# Tuning a minibinder against LrpC

The target is the HTH-type transcriptional regulator LrpC: MNAATFESKPIWDATDWLLLEALQQDARLGYAELGRKVKLSPPAVAERVKRLEEAGVIAGYRAVLNPRKLGYEIDAMIRLRCDGGICARVGVLVADIPEVLDCRRLAGEDSALLRVVAMSIAHLETVLDRLLKIHPSISTTTLVVLQTPHENRPLTRGMWNTARALLDE

The starting binder: MSENPRVRIVNPSDDPSEEYQEAIRIAKSILYRFIRNGKDAYRHSFEVLDEDGKVVRVEPEDAE

A model of the two together, with the target as the first chain:
Amino acid sequence: MNAATFESKPIWDATDWLLLEALQQDARLGYAELGRKVKLSPPAVAERVKRLEEAGVIAGYRAVLNPRKLGYEIDAMIRLRCDGGICARVGVLVADIPEVLDCRRLAGEDSALLRVVAMSIAHLETVLDRLLKIHPSISTTTLVVLQTPHENRPLTRGMWNTARALLDE
Amino acid sequence: MSENPRVRIVNPSDDPSEEYQEAIRIAKSILYRFIRNGKDAYRHSFEVLDEDGKVVRVEPEDAE
């Protein structure tokens, strides 16, 4: 987290939040339709969306895929431990393993948490083997994901207001 | 022959669900493949939660 996140505390208004909430639900909405939702012209919507993008509040747009519908029947979280010298580079070192969909560097006993998908047991084995081959100090604990009841739930104005009120107390 | 003695299940479930059994099967299959191929299976472990939230660990038995 950089210092800009806590500087000048920009306060995004209700219209900005309506745009953010709508775009988190369907990023394919055009500026005309967004404008109807927030009672602004398409150019005014475009200006607000550009500002949110330039500020980094909107970090990007991409389709969200369901790996199981593509034959990835195994979903796993891998806790990865390694020596401190390698741990700082884990993100770079695993970038060549496309089955690693997420890599988060951790402060605890585990050095990183990876999300991995695989089509089969043999496929998962190859991913684990590639992780070990990165460095001799690497060890893993794999947790097979049984279900994912929720993920990528939206950030909303209501959440923000509640959390902000706690900071002011 | 008995089960491969180089893989053990720590604190196995008393009332295993189908999902739990599948996760255990995956874990054992991968570890057996590593052991059979003479590789560093001892650098891998698996954790599976049973229906009561108990951590069940599948790991290599022999560390040389």
């Amino acid at each position: 987290m950089n210092a800009a996140t806590f500087e000048s505390k920009p306060i995004w208004d209700a219209t900005d939040w309506l745009l953010l909430e709508a775009l988190q639900q369907d990023a394919r909405l055009g500026y005309a339709e967004l404008g109807r939702k927030v009672k602004l012209s398409p150019p005014a919507v475009a200006e607000r969306v550009k500002r949110l993008e330039e500020a980094g509040v909107i970090a990007g747009y991409r389709a969200v895929l369901n790996p199981r519908k593509l034959g990835y029947e195994i979903d796993a979280m891998i806790r990865l431990r390694c020596d401190g010298g390698i741990c700082a580079r884990v993100g770079v070192l695993v970038a060549d393993i496309p089955e690693v969909l997420d890599c988060r560097r951790l402060a605890g006993e585990d050095s990183a948490l990876l999300r991995v998908v695989a089509m089969s047991i043999a496929h998962l084995e190859t991913v684990l083997d590639r992780l070990l081959k990165i460095h001799p100090s690497i060890s893993t604990t794999t947790l097979v994901v049984l279900q994912t009841p929720h993920e990528n739930r939206p950030l909303t104005r209501g959440m923000w207001n509640t959390a902000r009120a706690l900071l002011d107390e | 022959m008995s089960e491969n003695p180089r893989v053990r299940i720590v604190n196995p479930s008393d009332d295993p669900s189908e999902e739990y059994q599948e996760a255990i099967r995956i874990a054992k299959s991968i570890l057996y493949r590593f052991i059979r191929n003479g590789k560093d299976a001892y650098r891998h472990s698996f954790e599976v939660l049973d229906e009561d939230g108990k951590v069940v660990r599948v790991e290599p038995e022999d560390a040389e």

All structures here are computer models, and every binding effect is predicted from them rather than measured.

## Mutant 1

The binder receives Q to L at position 21 in its first helix, plus H to A at 44 and S to T at 45 in its second strand. The starting design cannot be placed reliably on the target, so the old residues have no assignable contacts. The combination is predicted to be harmful. Its placement is also uncertain, leaving the cause unknown.

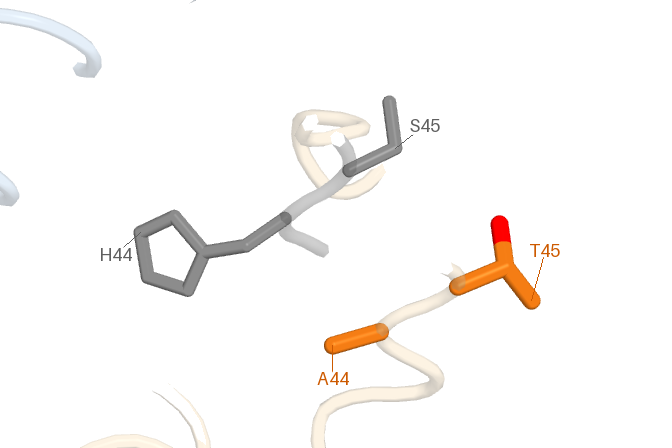
H to A at 44 and S to T at 45, with the old binder overlaid on the new pose and no target residue near enough to draw (in close-ups, old side chains are gray, new ones orange and target residues blue). Dashes in these pictures mark polar contacts in a single prediction; some don't hold up in repeat predictions, and the text doesn't count them.

## Mutant 2

R to V at position 33 in the helix accompanies E to Y at 47 in the strand, removing two charges with no known partners. This mutant is predicted to bind worse than the start. No trustworthy pose emerges to show why.

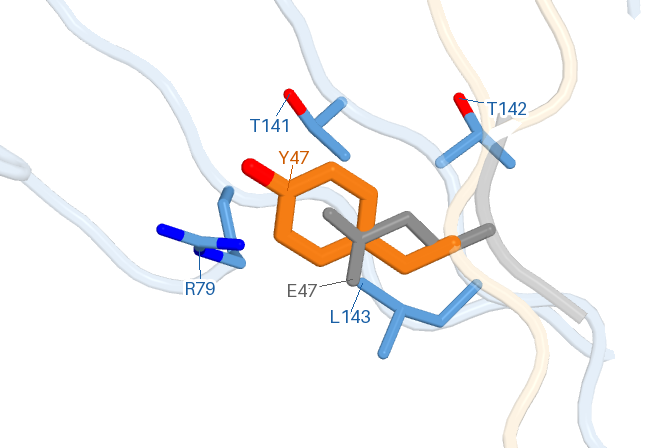
E to Y at 47, with target R79, T141, T142 and L143.

## Mutant 3

S to T at position 45, whose contacts are unknown, now comes alone. The replacement is predicted to be tolerated, with little change. Threonine keeps the hydroxyl and generally suits strands, but it does not settle the binder's placement.

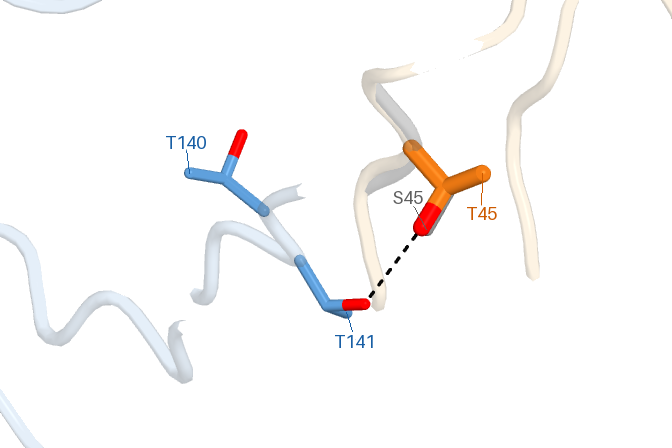
S to T at 45, with target T140 and T141.

## Mutant 4

The helix takes S to I at position 29 and R to L at 33, and the strand takes S to K at 45. None has established partners. The set is predicted to be damaging. The more hydrophobic helix still finds no definite site.

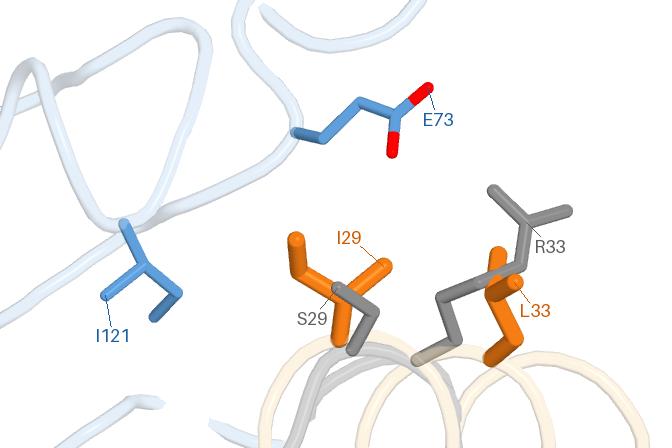
S to I at 29 and R to L at 33, with target E73 and I121 and the old binder overlaid on the new pose.

## Mutant 5

This mutant combines N to A at position 37 in the helix, R to V at 43 in a loop, and F to S at 46 in the strand, all without known contacts. Predicted binding is worse. Each side chain shrinks, but without a dependable pose none can be blamed.

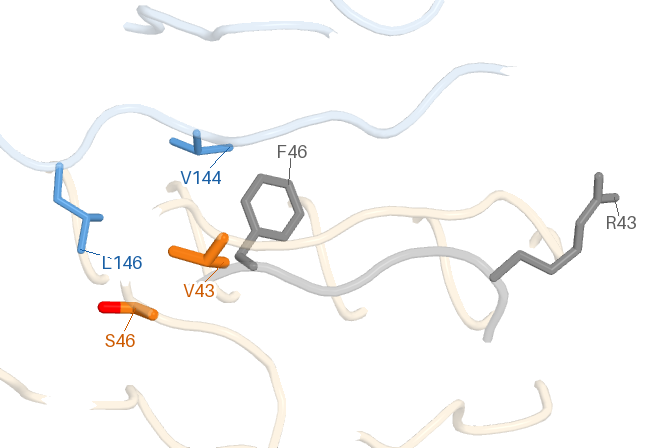
R to V at 43 and F to S at 46, with target V144 and L146 and the old binder overlaid on the new pose.

## Mutant 6

F to D at helix position 34 joins R to Y at loop position 43, again with no partners established. The pair is predicted to be harmful. Docking stays uncertain, so contacts offer no explanation.

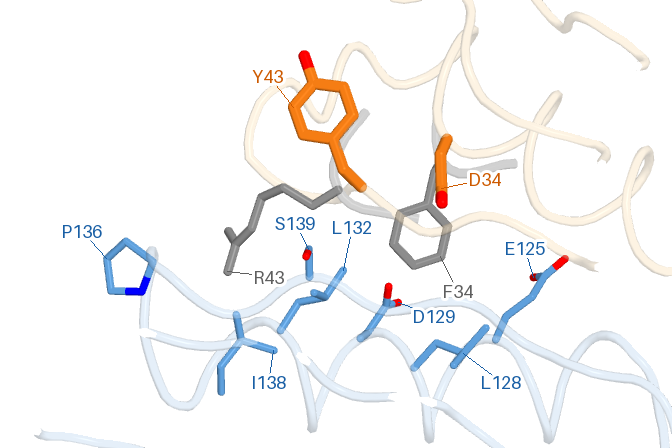
F to D at 34 and R to Y at 43, with target residues including E125, L128, L132 and P136.

## Mutant 7

The only replacement is H to F at position 44, a strand residue with no assigned contacts. It is predicted to be damaging. Phenylalanine lacks histidine's hydrogen-bonding atoms, which may matter, though no reliable pose confirms this.

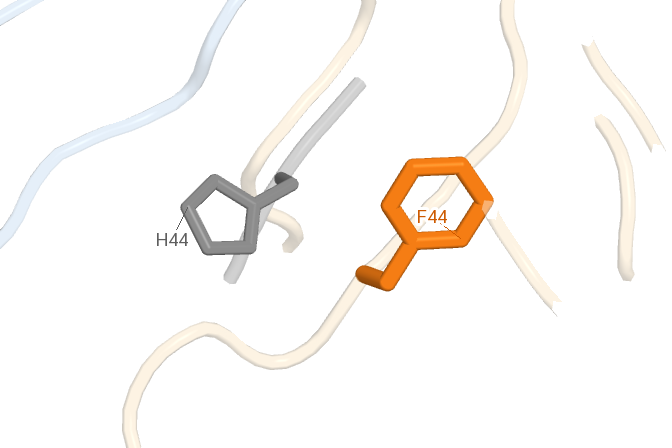
H to F at 44, with the old binder overlaid on the new pose and no target residue within drawing range.

## Mutant 8

R to N at helix position 33 comes with S to D at 45 and E to D at 47 in the strand, where contacts are likewise unknown. Together they are predicted to be harmless but no help. The binder becomes more negative and its placement remains unresolved.

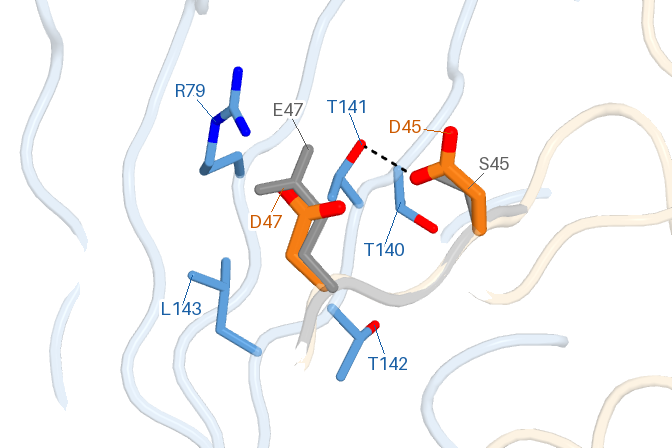
S to D at 45 and E to D at 47, with target R79 and T140 through L143.

## Mutant 9

The helix receives E to Y at position 22 and I to T at 30, and the strand S to T at 45. The old residues have no assignable partners. This mutant is predicted to bind better and becomes the best design so far.

A defined interface appears. Binder Y22 hydrogen-bonds to the backbone of target E73, and binder T30 rests against L124 and E125 on a target helix. Binder T45 forms backbone hydrogen bonds with target T140 and T142, pairing strand with strand. Since T45 alone changed little, the helix replacements probably contribute, perhaps because threonine suits a partly polar patch and tyrosine adds an anchor. Their shares cannot be separated.

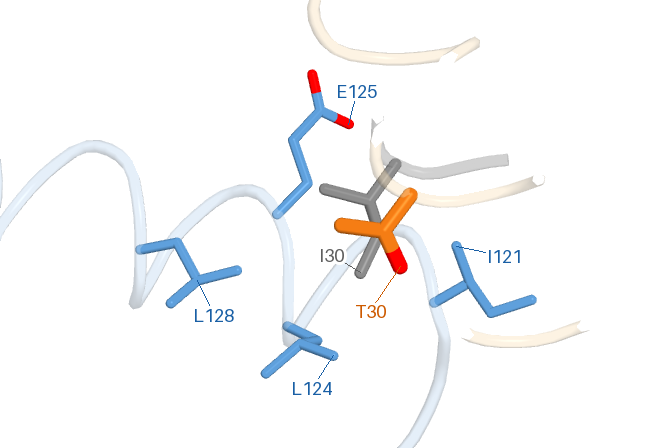
I to T at 30, with target I121, L124, E125 and L128.

## Mutant 10

D to N at position 40 neutralizes a loop residue that only grazes target L132. Against the best design so far, the replacement is predicted to be harmful. The pose becomes unreliable again. So faint a contact does not explain this, although aspartate might support the loop's shape.

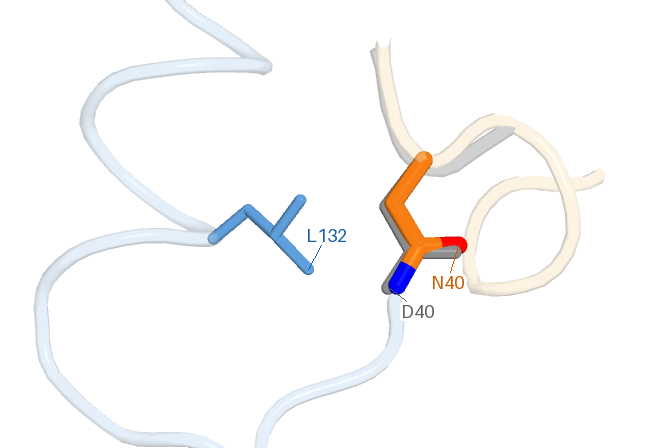
D to N at 40, with target L132.

## Mutant 11

Here S to E at position 29 is paired with H to S at 44. Binder S29 touches target I121, while binder H44 lies against target L128 and hydrogen-bonds to T140. The pair is predicted to be advantageous and is carried forward.

E29 still touches target I121, and S44 keeps the bond to T140 but leaves L128. Binder F46 now reaches that leucine, and binder T45 gains a hydrogen bond to target T141. A small polar residue at 44 may let the strand settle closer, though neither replacement is tested alone.

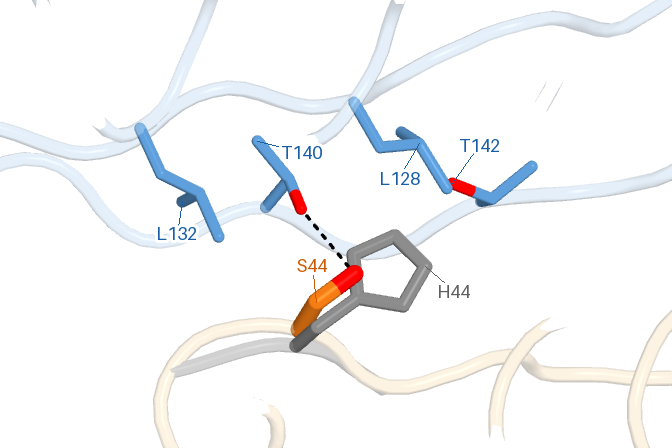
H to S at 44, with target L128, L132, T140 and T142.

## Mutant 12

The replacements are E to L at position 29, R to H at 43, and F to M at 46. Binder E29 touches target I121, and binder F46 sits among target L124, L128, T142 and V144. Binder R43 hydrogen-bonds to the target backbone at L132, H135, P136 and I138, and contacts S139 and T140.

This mutant is predicted to bind far worse, and its placement becomes uncertain. Histidine probably cannot match arginine's reach and hydrogen bonding, but the other replacements may share the blame.

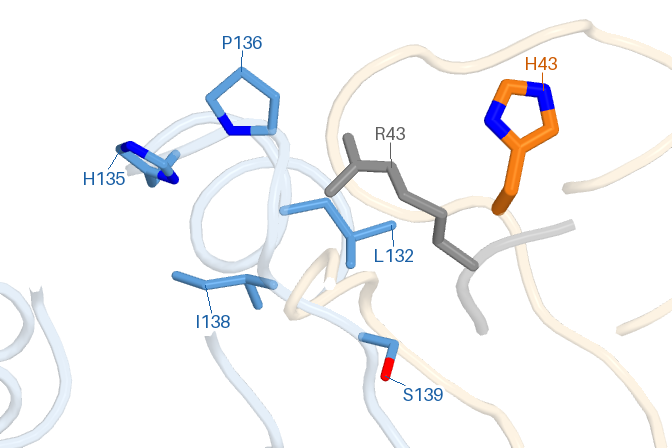
R to H at 43, overlaid on the earlier design's pose, with target L132, H135, P136, I138 and S139.

## Mutant 13

F to W at position 46 enlarges the ring that meets target L124, L128, T142 and V144. The replacement is predicted to be tolerated, without a gain, so F46 stays. Tryptophan meets the same residues, and binder E47 picks up target L143. This largely hydrophobic patch apparently accepts either ring.

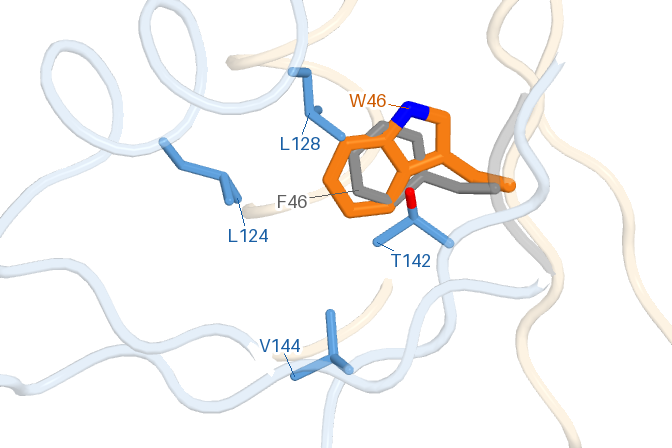
F to W at 46, with target L124, L128, T142 and V144.

## Mutant 14

Next is E to H at position 47. The glutamate forms a salt bridge with target R79, leans on T141 and bonds backbone to backbone with T142. Predicted binding is essentially unchanged, and E47 is kept. Histidine loses the salt bridge but retains the other contacts and adds target L143, suggesting that packing can stand in for charge.

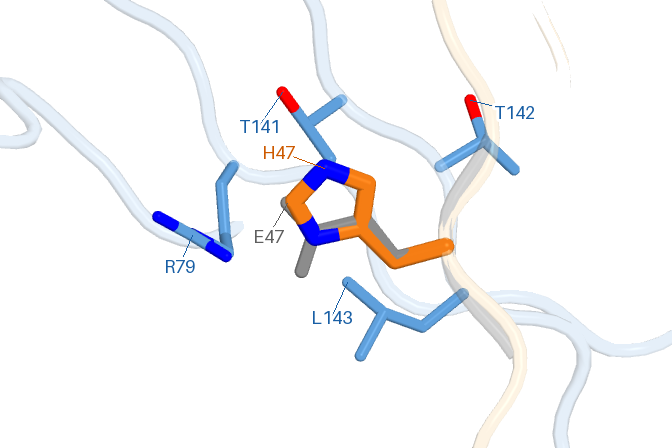
E to H at 47, with target R79, T141, T142 and L143.

## Mutant 15

E to A at position 47 trims the same side chain that reaches target R79 and T141. The replacement is predicted to be severely damaging. Only the backbone bond to target T142 survives here, and binder T45 loses its hydrogen bond to T141. Given the histidine result, the likely problem is losing the salt bridge and the packing together.

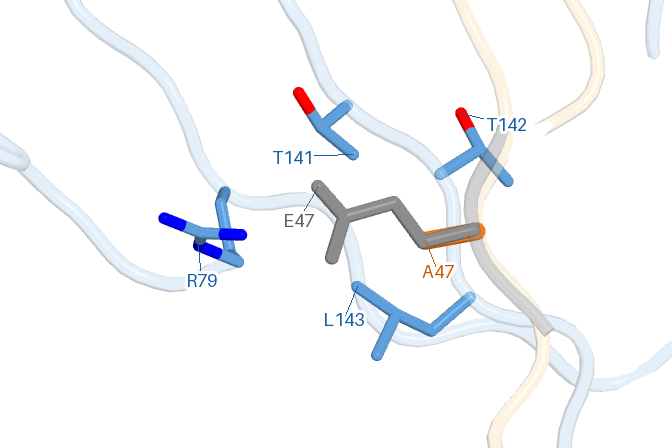
E to A at 47, with target R79, T141, T142 and L143.

## Mutant 16

F to M at position 34 alters a helix residue lying against target E125, L128, D129 and L132. The replacement is predicted to be helpful, giving a new best design so far.

Methionine touches only target E125 and L128, and binder K39 loses its salt bridge to D129 and some packing against E125. These losses do not explain the gain. Possibly a flexible hydrophobic chain fits between the helices more easily than a rigid ring.

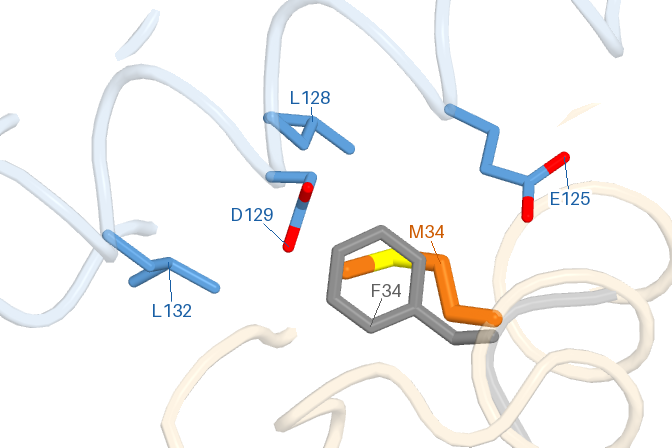
F to M at 34, with target E125, L128, D129 and L132.

## Mutant 17

E to F at position 19 comes with R to Q at 43. Binder E19, in the helix, touches target L146, and binder R43 grips the target backbone between L132 and I138. The mutant is predicted to bind worse.

F19 still touches target L146. Q43 keeps its bonds to target P136, I138 and T140, but loses those to L132 and H135, along with packing against L132 and P136. The shorter, uncharged side chain is the likelier cause, though it is not isolated.

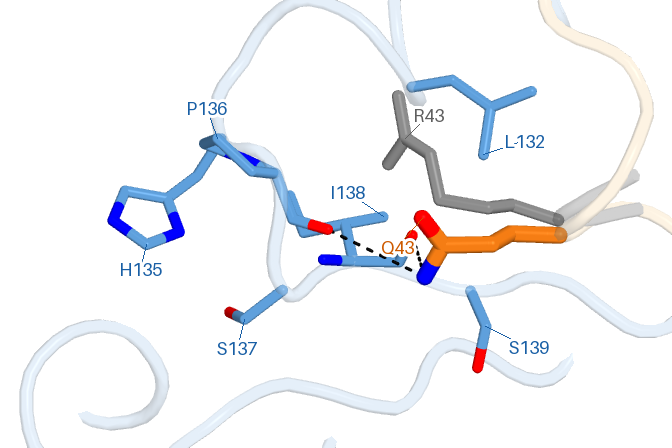
R to Q at 43, with target L132 and H135 through S139.

## Mutant 18

N to H at position 37 changes a helix residue that hydrogen-bonds to target E125. The replacement is predicted to be harmless, with no clear benefit, so N37 remains. Histidine keeps the bond, while binder K39 gains packing against target E125 and binder R33 loses target I121. Either hydrogen-bond donor seems to serve.

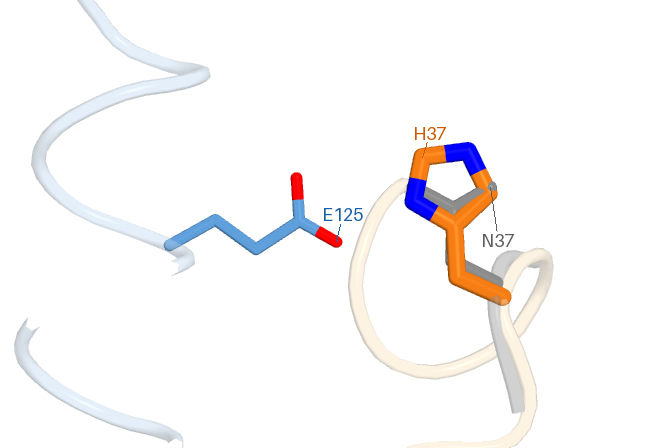
N to H at 37, with target E125.

## What LrpC wants from a binder

The best design overall is mutant 16: MSENPRVRIVNPSDDPSEEYQYAIRIAKETLYRMIRNGKDAYRSTFEVLDEDGKVVRVEPEDAE

It carries Y22, E29, T30, M34, S44 and T45, docks with confidence, and is predicted to bind far better than the start.

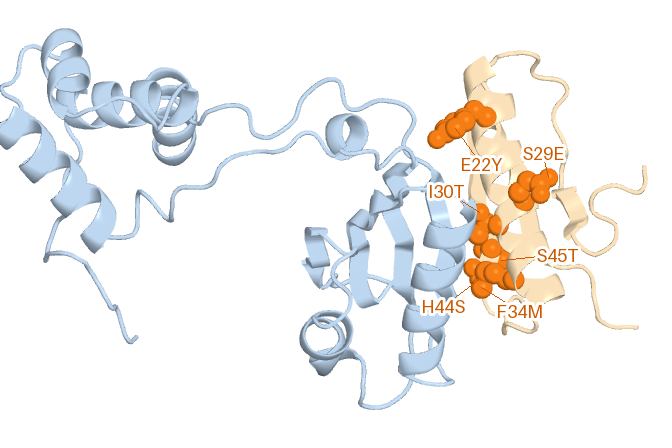
The final complex, with the target pale blue, the binder pale orange and side chains that differ from the start as orange spheres.

The predictions favor a binder strand paired with target T140 through T142. Along it, they favor small polar S44 and T45, an aromatic ring at 46 against target L124, L128 and V144, and glutamate or histidine at 47 covering target T141. Just before the strand, binder R43 ties into the target's backbone. Every mutant replacing it fares worse, though each has other changes too.

On the binder helix, the favored design places Y22 by target E73 and V144, and hydrophobic I26 against target I74, I121 and V144. Binder T30 and flexible M34 lie on the target helix, while binder R33, N37 and K39 offer positive charges or hydrogen-bond donors to target E125.

The models argue against alanine at 47, asparagine at 40 and, on evidence from the undocked start, phenylalanine at 44. They also caution that more contacts need not mean better predicted binding, as position 34 shows.